Q: This site on gluconokinase mixes acidic and basic side chains with exposed hydrophobic ones and loops offering backbone hydrogen bonds. How does a 76-residue minibinder suit all of them at once?

The target is: MEDYKKSVFVVMGVCGVGKTSVARALATCLPATYVEADDFHPEDNIEAMGRGHPLTDEMRRPWLNDLSQAIVDLSKQEATPAVVVACSALKRSYRDIIRSYVPHACFIFLSGSKDLIRERMVNRQDHFMPLELLDSQLEILQPPSSDELHINIDVSGAKTEIINQILRQIMPETVA

The starting binder is: MKKLTKEEIKKLKKAAKYLSKQAENDNLEAAKEFIKKVPKEEKENYKEMLKLLMMHTDDDEKTEFFVEVYYELKKQ

The predicted pose of the binder on its target:
Amino acid sequence: MEDYKKSVFVVMGVCGVGKTSVARALATCLPATYVEADDFHPEDNIEAMGRGHPLTDEMRRPWLNDLSQAIVDLSKQEATPAVVVACSALKRSYRDIIRSYVPHACFIFLSGSKDLIRERMVNRQDHFMPLELLDSQLEILQPPSSDELHINIDVSGAKTEIINQILRQIMPETVA
Amino acid sequence: MKKLTKEEIKKLKKAAKYLSKQAENDNLEAAKEFIKKVPKEEKENYKEMLKLLMMHTDDDEKTEFFVEVYYELKKQ
């Protein structure tokens, strides 16, 4: 049995890459407790978006602090084997907030070409988010550096292949 | 960024909170009925709000929810 107990995995990436789907599937496979980062946004952040203002880094800090504290609290519970979080975490500074609470957090960076992400969004639905929003997130994205604990996952394959890639990297001796 | 009056800002803040609550509860029909009532002159403000809600959510299902509401608004 691989000892991934008390591990924290943050599934990150731009919109449309499949963060929630992958994070939920991974949490089932381990098993782990799934945490939805959106549940921690303060009401003030929602109101700012209402007036047409993107969230600033200062506005994200309370959100990320609350999320990170919840991860710590869950990790202390004896019944919690591991934690999986879905969170865009596009900037290094956002990941540094999480890492200040959870130094051993492993970021699972889901990536694919812009064309692949667009194609998957179109093929799944007649309606998809405006592509300029994907462009904006790709411009903001700061991929994890070598000094950040992370794994890189190409989302070009099917979801089962994506999950298997992740499992091979986080539990190499137990997946076979 | 378009200049907004205090009244427009207050209205948009309430709308964002309402739509976010409907997304949490997967109440797509209620959200669509709400968005159908948006006056023509306010549509661009609501489109921008919906784009921000899409961009800043990490939950793919909520993103899809906001996309459906956005397209309902565009139909008008």

A: It spreads the work. Helix 1 meets a charged target helix, helices 3 and 4 make hydrophobic and polar contacts, and the loop between those two supplies hydrogen bonds. All structures and outcomes here are computed, and none is measured. Each round compares a variant with the parent, the best design so far.

Q: What happens with K17Y, D60T and E64W together?

A: Binder Lys17, in helix 1, forms salt bridges with target Glu43 and Glu47. In helix 4, Asp60 hydrogen-bonds to target Thr20, and Glu64 pairs with target Arg124. The variant ranks worse, so the starting design remains the parent. No reliable pose emerges. Lost charge pairing may contribute, but the mutations cannot be judged separately.

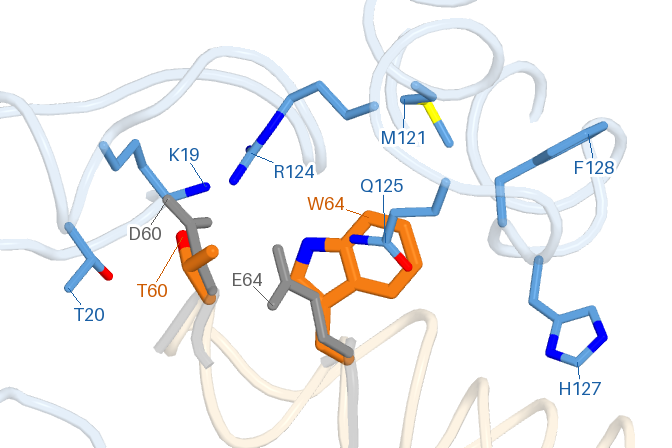
E64W and D60T are overlaid on the parent's pose near target Lys19, Thr20 and Arg124, with old side chains gray, new ones orange and target residues blue. Only one of the repeated predictions is pictured each time, with dashes for its possible hydrogen bonds; the text follows the consensus of the predictions, so the two can differ.

Q: And D58E?

A: Binder Asp58, in the loop after helix 3, touches target Cys87, hydrogen-bonds to Ser88, and uses its backbone to bond with Thr20 and Asp38. The mutation ranks far better and is carried forward. Glu58 keeps the bonds to target Ser88 and Asp38 and now also lies against Ala37 and Trp63, while binder Asp59 gains a salt bridge to target Arg24. The extra methylene probably fills this space better while preserving the carboxylate.

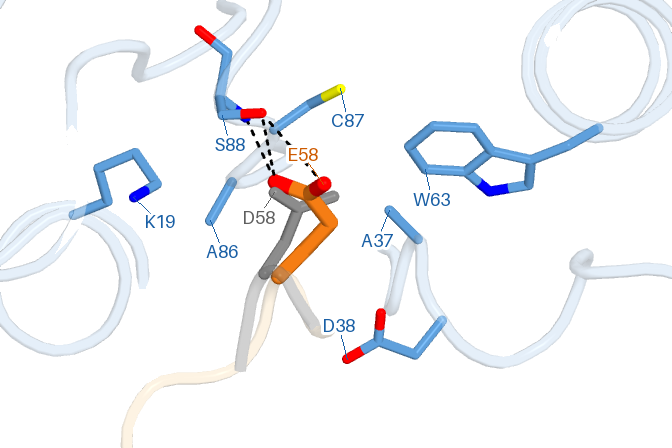
D58E is shown with target Ala37, Asp38, Trp63, Cys87 and Ser88.

Q: What about T57K, next door?

A: Thr57, in the same binder loop, only grazes target Asp38. With lysine there, the design ranks far lower. Lys57 does rest against Asp38, but the binder shifts, and its Ile9 and Lys13 lose contact with target Arg51 and Glu47, respectively. A long side chain seems hard to accommodate, even beside an opposite charge.

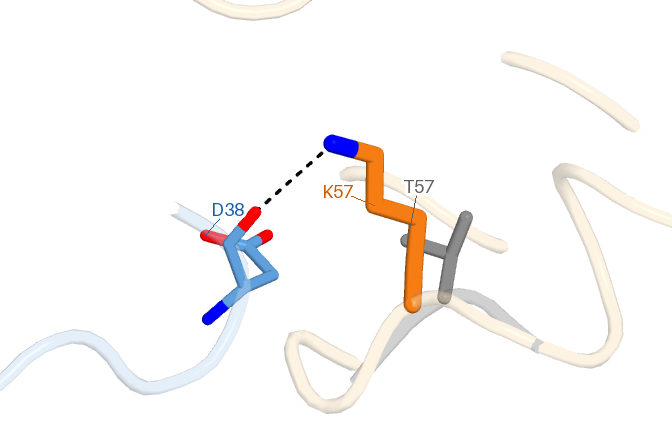
T57K appears beside target Asp38.

Q: How does Y71V fare?

A: Binder Tyr71, in helix 4, leans on target His127. Valine is predicted to be strongly deleterious, and the binder cannot be placed with confidence. A short, branched side chain likely cannot replace the ring's reach and broad surface.

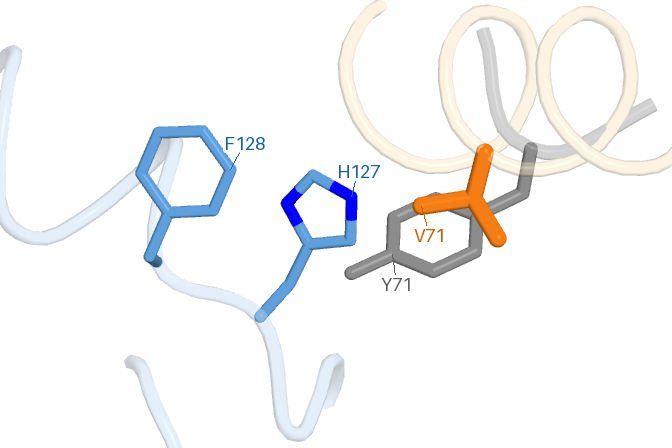
Y71V is drawn with target His127 and Phe128.

Q: Suppose E58F, E61R and Y71Q are combined?

A: Binder Glu58 hydrogen-bonds to target Ser88, Glu61 in helix 4 brushes target Arg24, and Tyr71 meets target His127. This combination ranks far worse. Its pose is uncertain. Phenylalanine cannot make the carboxylate's hydrogen bonds and glutamine lacks tyrosine's ring, so either could contribute, as could the charge reversal.

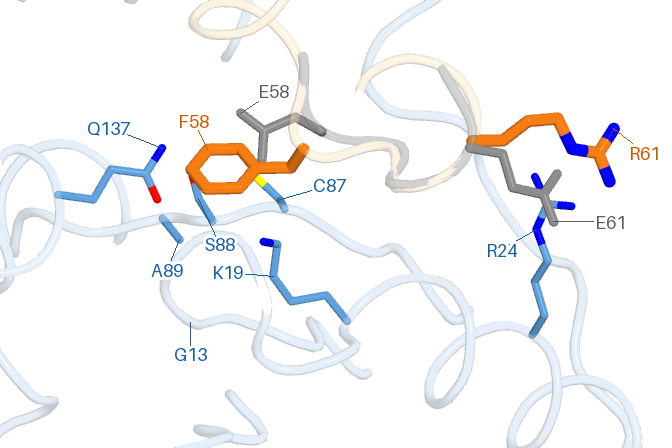
E58F and E61R are laid onto the parent's pose near target Arg24, Cys87 and Ser88.

Q: What does M49E do?

A: The binder's Met49, in helix 3, sits against target Gly50. Glutamate is expected to reduce affinity sharply. There is no dependable structure to inspect, but a plausible cost is putting a charge where a nonpolar side chain covers the target's backbone.

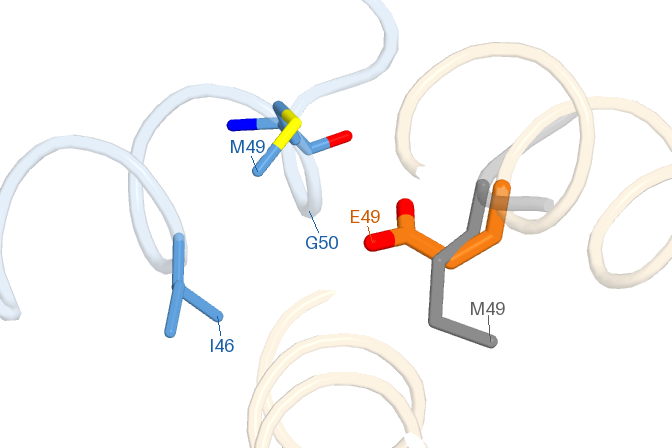
Binder mutation M49E is shown with target Ile46, Met49 and Gly50.

Q: And K17E with Y71V?

A: Binder Lys17 pairs with target Glu43 and Glu47, while Tyr71 contacts target His127. The double mutant is far inferior by the score and has no trustworthy pose. Glu17 would presumably repel those glutamates, but Y71V is very costly alone, so the charge reversal's share is unknown.

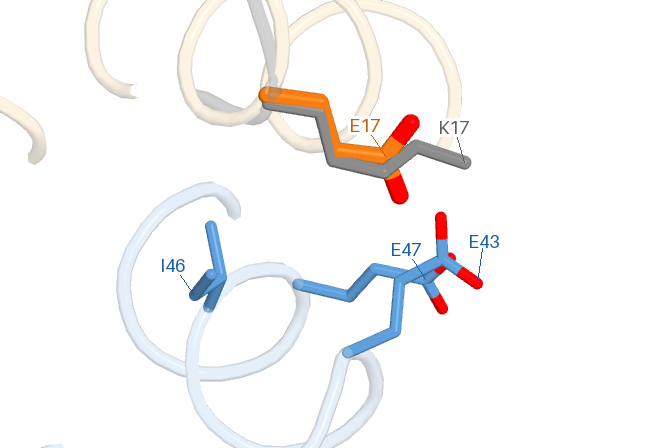
K17E is overlaid on the parent's pose beside target Glu43, Ile46 and Glu47.

Q: What comes of L52F plus E64I?

A: Binder Leu52, in helix 3, nestles against target Met49, Gly52, His53 and Pro54. In this parent, Glu64 hydrogen-bonds to target Gln125. Together the mutations rank far lower, leaving the binding mode unresolved. The ring may crowd leucine's niche, and isoleucine cannot make that hydrogen bond, but neither effect is isolated.

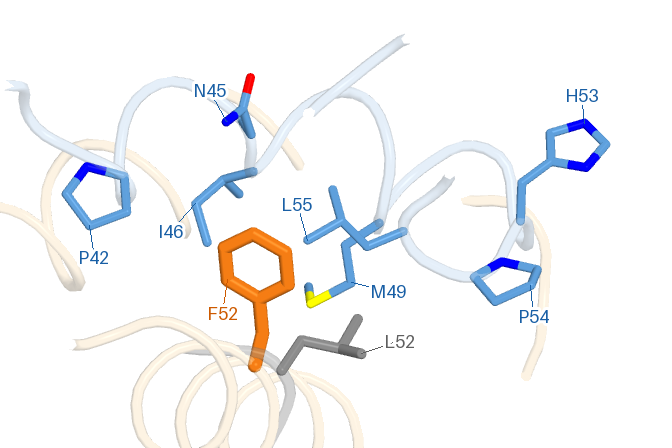
L52F appears among target Ile46, Met49, His53 and Pro54.

Q: How about T57R?

A: Binder Thr57 still makes only glancing contact with target Asp38. Arginine ranks far worse, with no convincing placement of the binder. Taken with lysine, it suggests that this loop position tolerates long, positive side chains poorly.

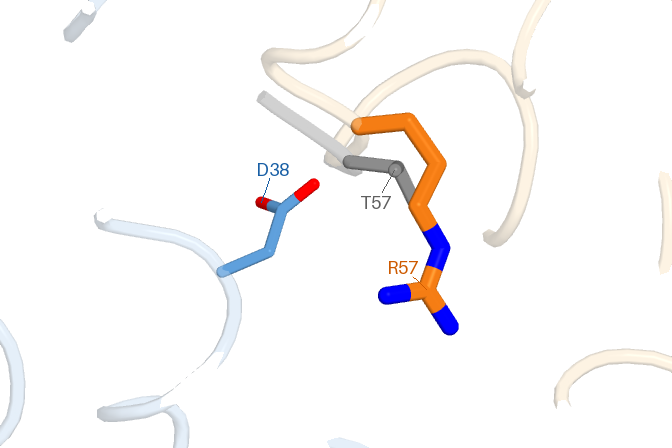
T57R is drawn next to target Asp38.

Q: What does K17Q do by itself?

A: It replaces the binder lysine that bridges to target Glu43 and Glu47. The result ranks lower. Gln17 hydrogen-bonds to Glu43 but makes neither salt bridge, and binder Ala16 loses contact with target Ile46. Although binder Lys13 picks up a bridge to Glu47, this acidic patch apparently favors a positive charge at position 17.

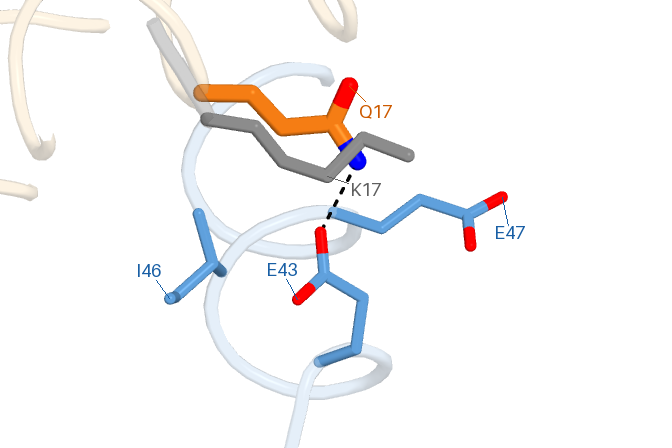
K17Q is shown facing target Glu43, Ile46 and Glu47.

Q: And A16G together with T57H?

A: Binder Ala16, in helix 1, rests on target Ile46, and Thr57 lightly touches target Asp38. The pair is predicted to be highly deleterious, so the D58E design remains the parent. No pose is well defined. Glycine may weaken the helix and its packing, while histidine may be another side chain too large for position 57.

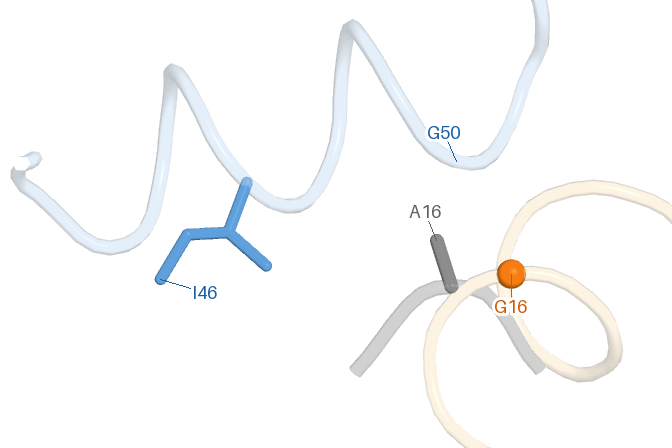
A16G appears near target Ile46 and Gly50.

Q: What about E24N and M54A?

A: Binder Glu24, in helix 1, lies near the similarly charged target Asp39. Met54, in helix 3, contacts target Met129, Pro130 and Leu133. This variant ranks higher and becomes the parent. Asn24 has no persistent partner, and Ala54 just reaches Leu133. Binder Lys51 now touches target Met129 and Thr57 regains a hydrogen bond to target Asp38, though binder His56 and Asp59 lose some contacts. Relief of repulsion could explain the gain, as could repacking around the smaller alanine.

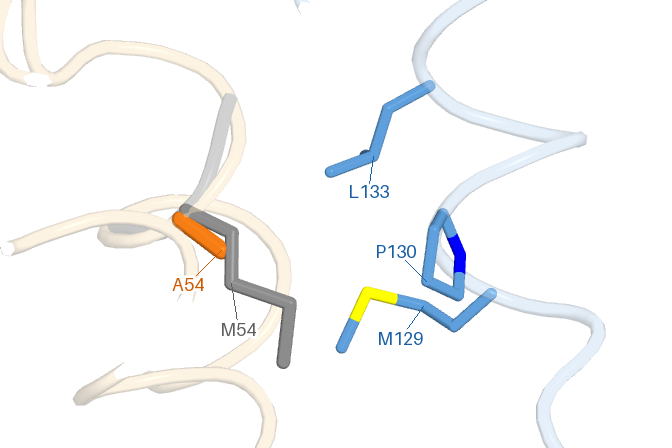
M54A is drawn with target Met129, Pro130 and Leu133.

Q: How does K13N compare?

A: Binder Lys13, in helix 1, lies against target Glu47 and Arg51, close to the arginine's positive charge. Asparagine is expected to enhance affinity and is kept. Asn13 still touches Glu47 and hydrogen-bonds to Arg51, which binder Leu12 now contacts too. Trading repulsion for a hydrogen bond is the likely benefit.

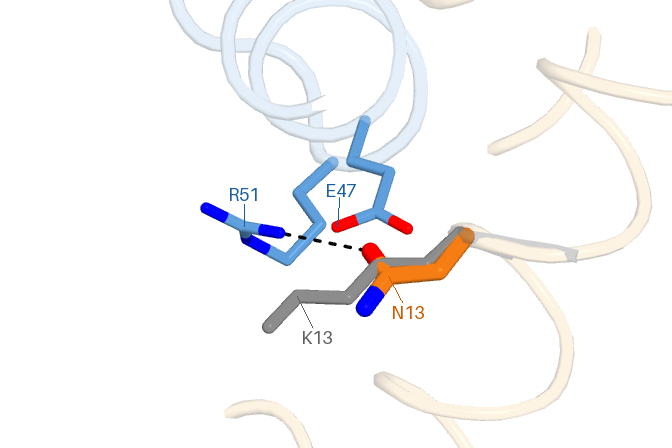
K13N is shown with target Glu47 and Arg51.

Q: What follows from L12A, N24K and K51R?

A: Binder Leu12, in helix 1, touches target Arg51, and Asn24 has no stable contact. Binder Lys51, in helix 3, meets target Met129 and pairs with Glu132. The variant is superior by the score, and all three mutations carry forward. Lys24 forms a salt bridge with target Asp39, and Ala12 still reaches the target's Arg51. The binder's own Arg51 stays on target Met129 without the Glu132 bridge. The new charge pair is a plausible cause, though no variant isolates it.

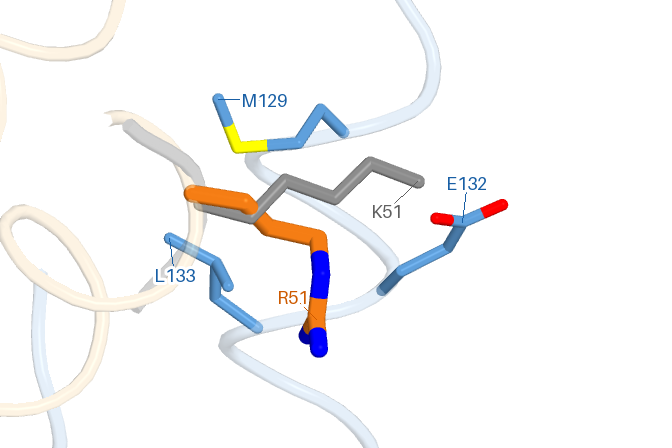
K51R appears beside target Met129, Glu132 and Leu133.

Q: And E48Y with E58Y?

A: Binder Glu48, in helix 3, skims target Gly52, while Glu58 fits against target Ala37, Trp63 and Cys87 and bonds to Ser88. The design ranks far worse. It adopts a different pose, with Tyr48 on target Phe128 and Tyr58 among target Arg60, Leu90, Tyr94, Gln137 and Ile140. An aromatic ring may be unable to occupy glutamate's place, although both rings tried at position 58 come with other mutations.

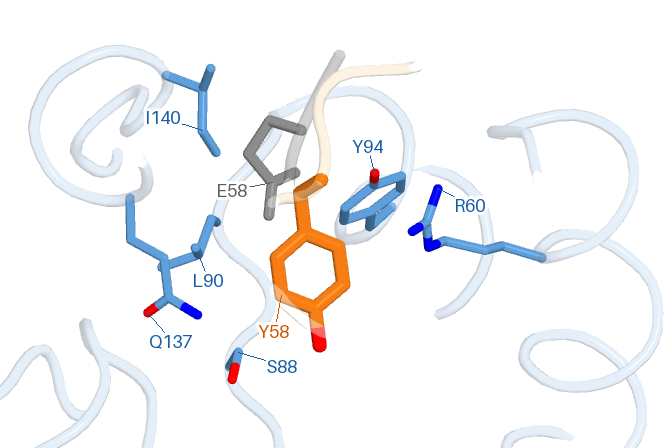
E58Y is shown with the parent laid onto the new pose, near target Arg60, Ser88, Leu90 and Tyr94.

Q: What about K17Y with M55E?

A: Binder Lys17 bridges to target Glu43 and Glu47, and Met55, in helix 3, lies along target Leu133, Ser136 and Gln137. The combination is predicted to be deleterious and is dropped. Tyr17 covers target Glu43, Ile46 and Glu47 and bonds to the Glu43 backbone, but the salt bridges vanish. Glu55 keeps the backbone bond to target Gln137 yet packs only against Leu133. Lost charge pairing and reduced packing may both matter.

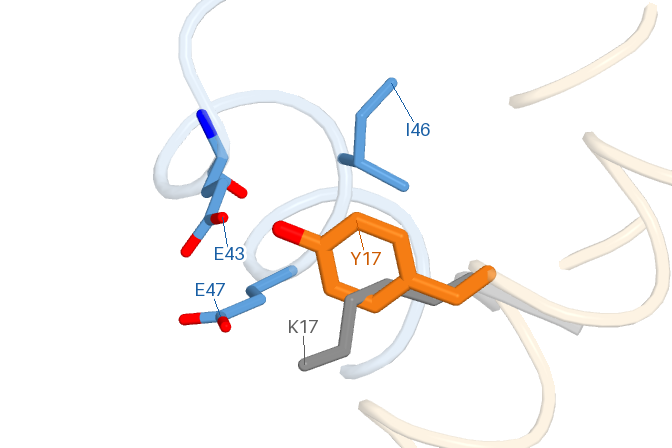
K17Y is drawn against target Glu43, Ile46 and Glu47.

Q: Which design ranks highest overall?

A: The one carrying L12A, K13N, E24K, K51R, M54A and D58E. It ranks far better than the start, and its interface is predicted with confidence.

Its sequence is: MKKLTKEEIKKANKAAKYLSKQAKNDNLEAAKEFIKKVPKEEKENYKEMLRLLAMHTEDDEKTEFFVEVYYELKKQ

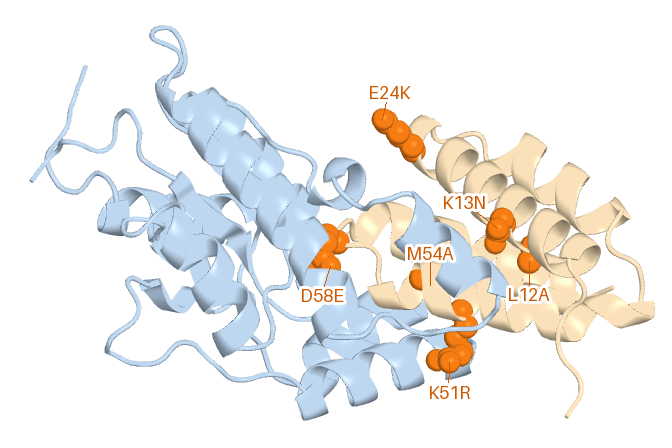
The final complex shows the target in pale blue and the binder in pale orange, with side chains that differ from the start as orange spheres.

Q: So what does this target want from a binder?

A: The predictions most clearly favor glutamate at binder position 58, reaching target Trp63 and hydrogen-bonding to Ser88, with a small threonine beside it at 57. They also favor the binder's aromatic Tyr71 against target His127 and its nonpolar Met49 against target Gly50. Binder Leu52 and Met55 add hydrophobic packing, though their support comes only from combined mutations.

Along helix 1, the predictions favor complementing the local charge: lysine at 17 for target Glu43 and Glu47, neutral asparagine at 13 beside target Arg51, and, less certainly, lysine at 24 for target Asp39. They disfavor long basic residues at 57, an acid at 49, valine at 71, loss of the positive charge at 17 and, probably, aromatic rings at 58.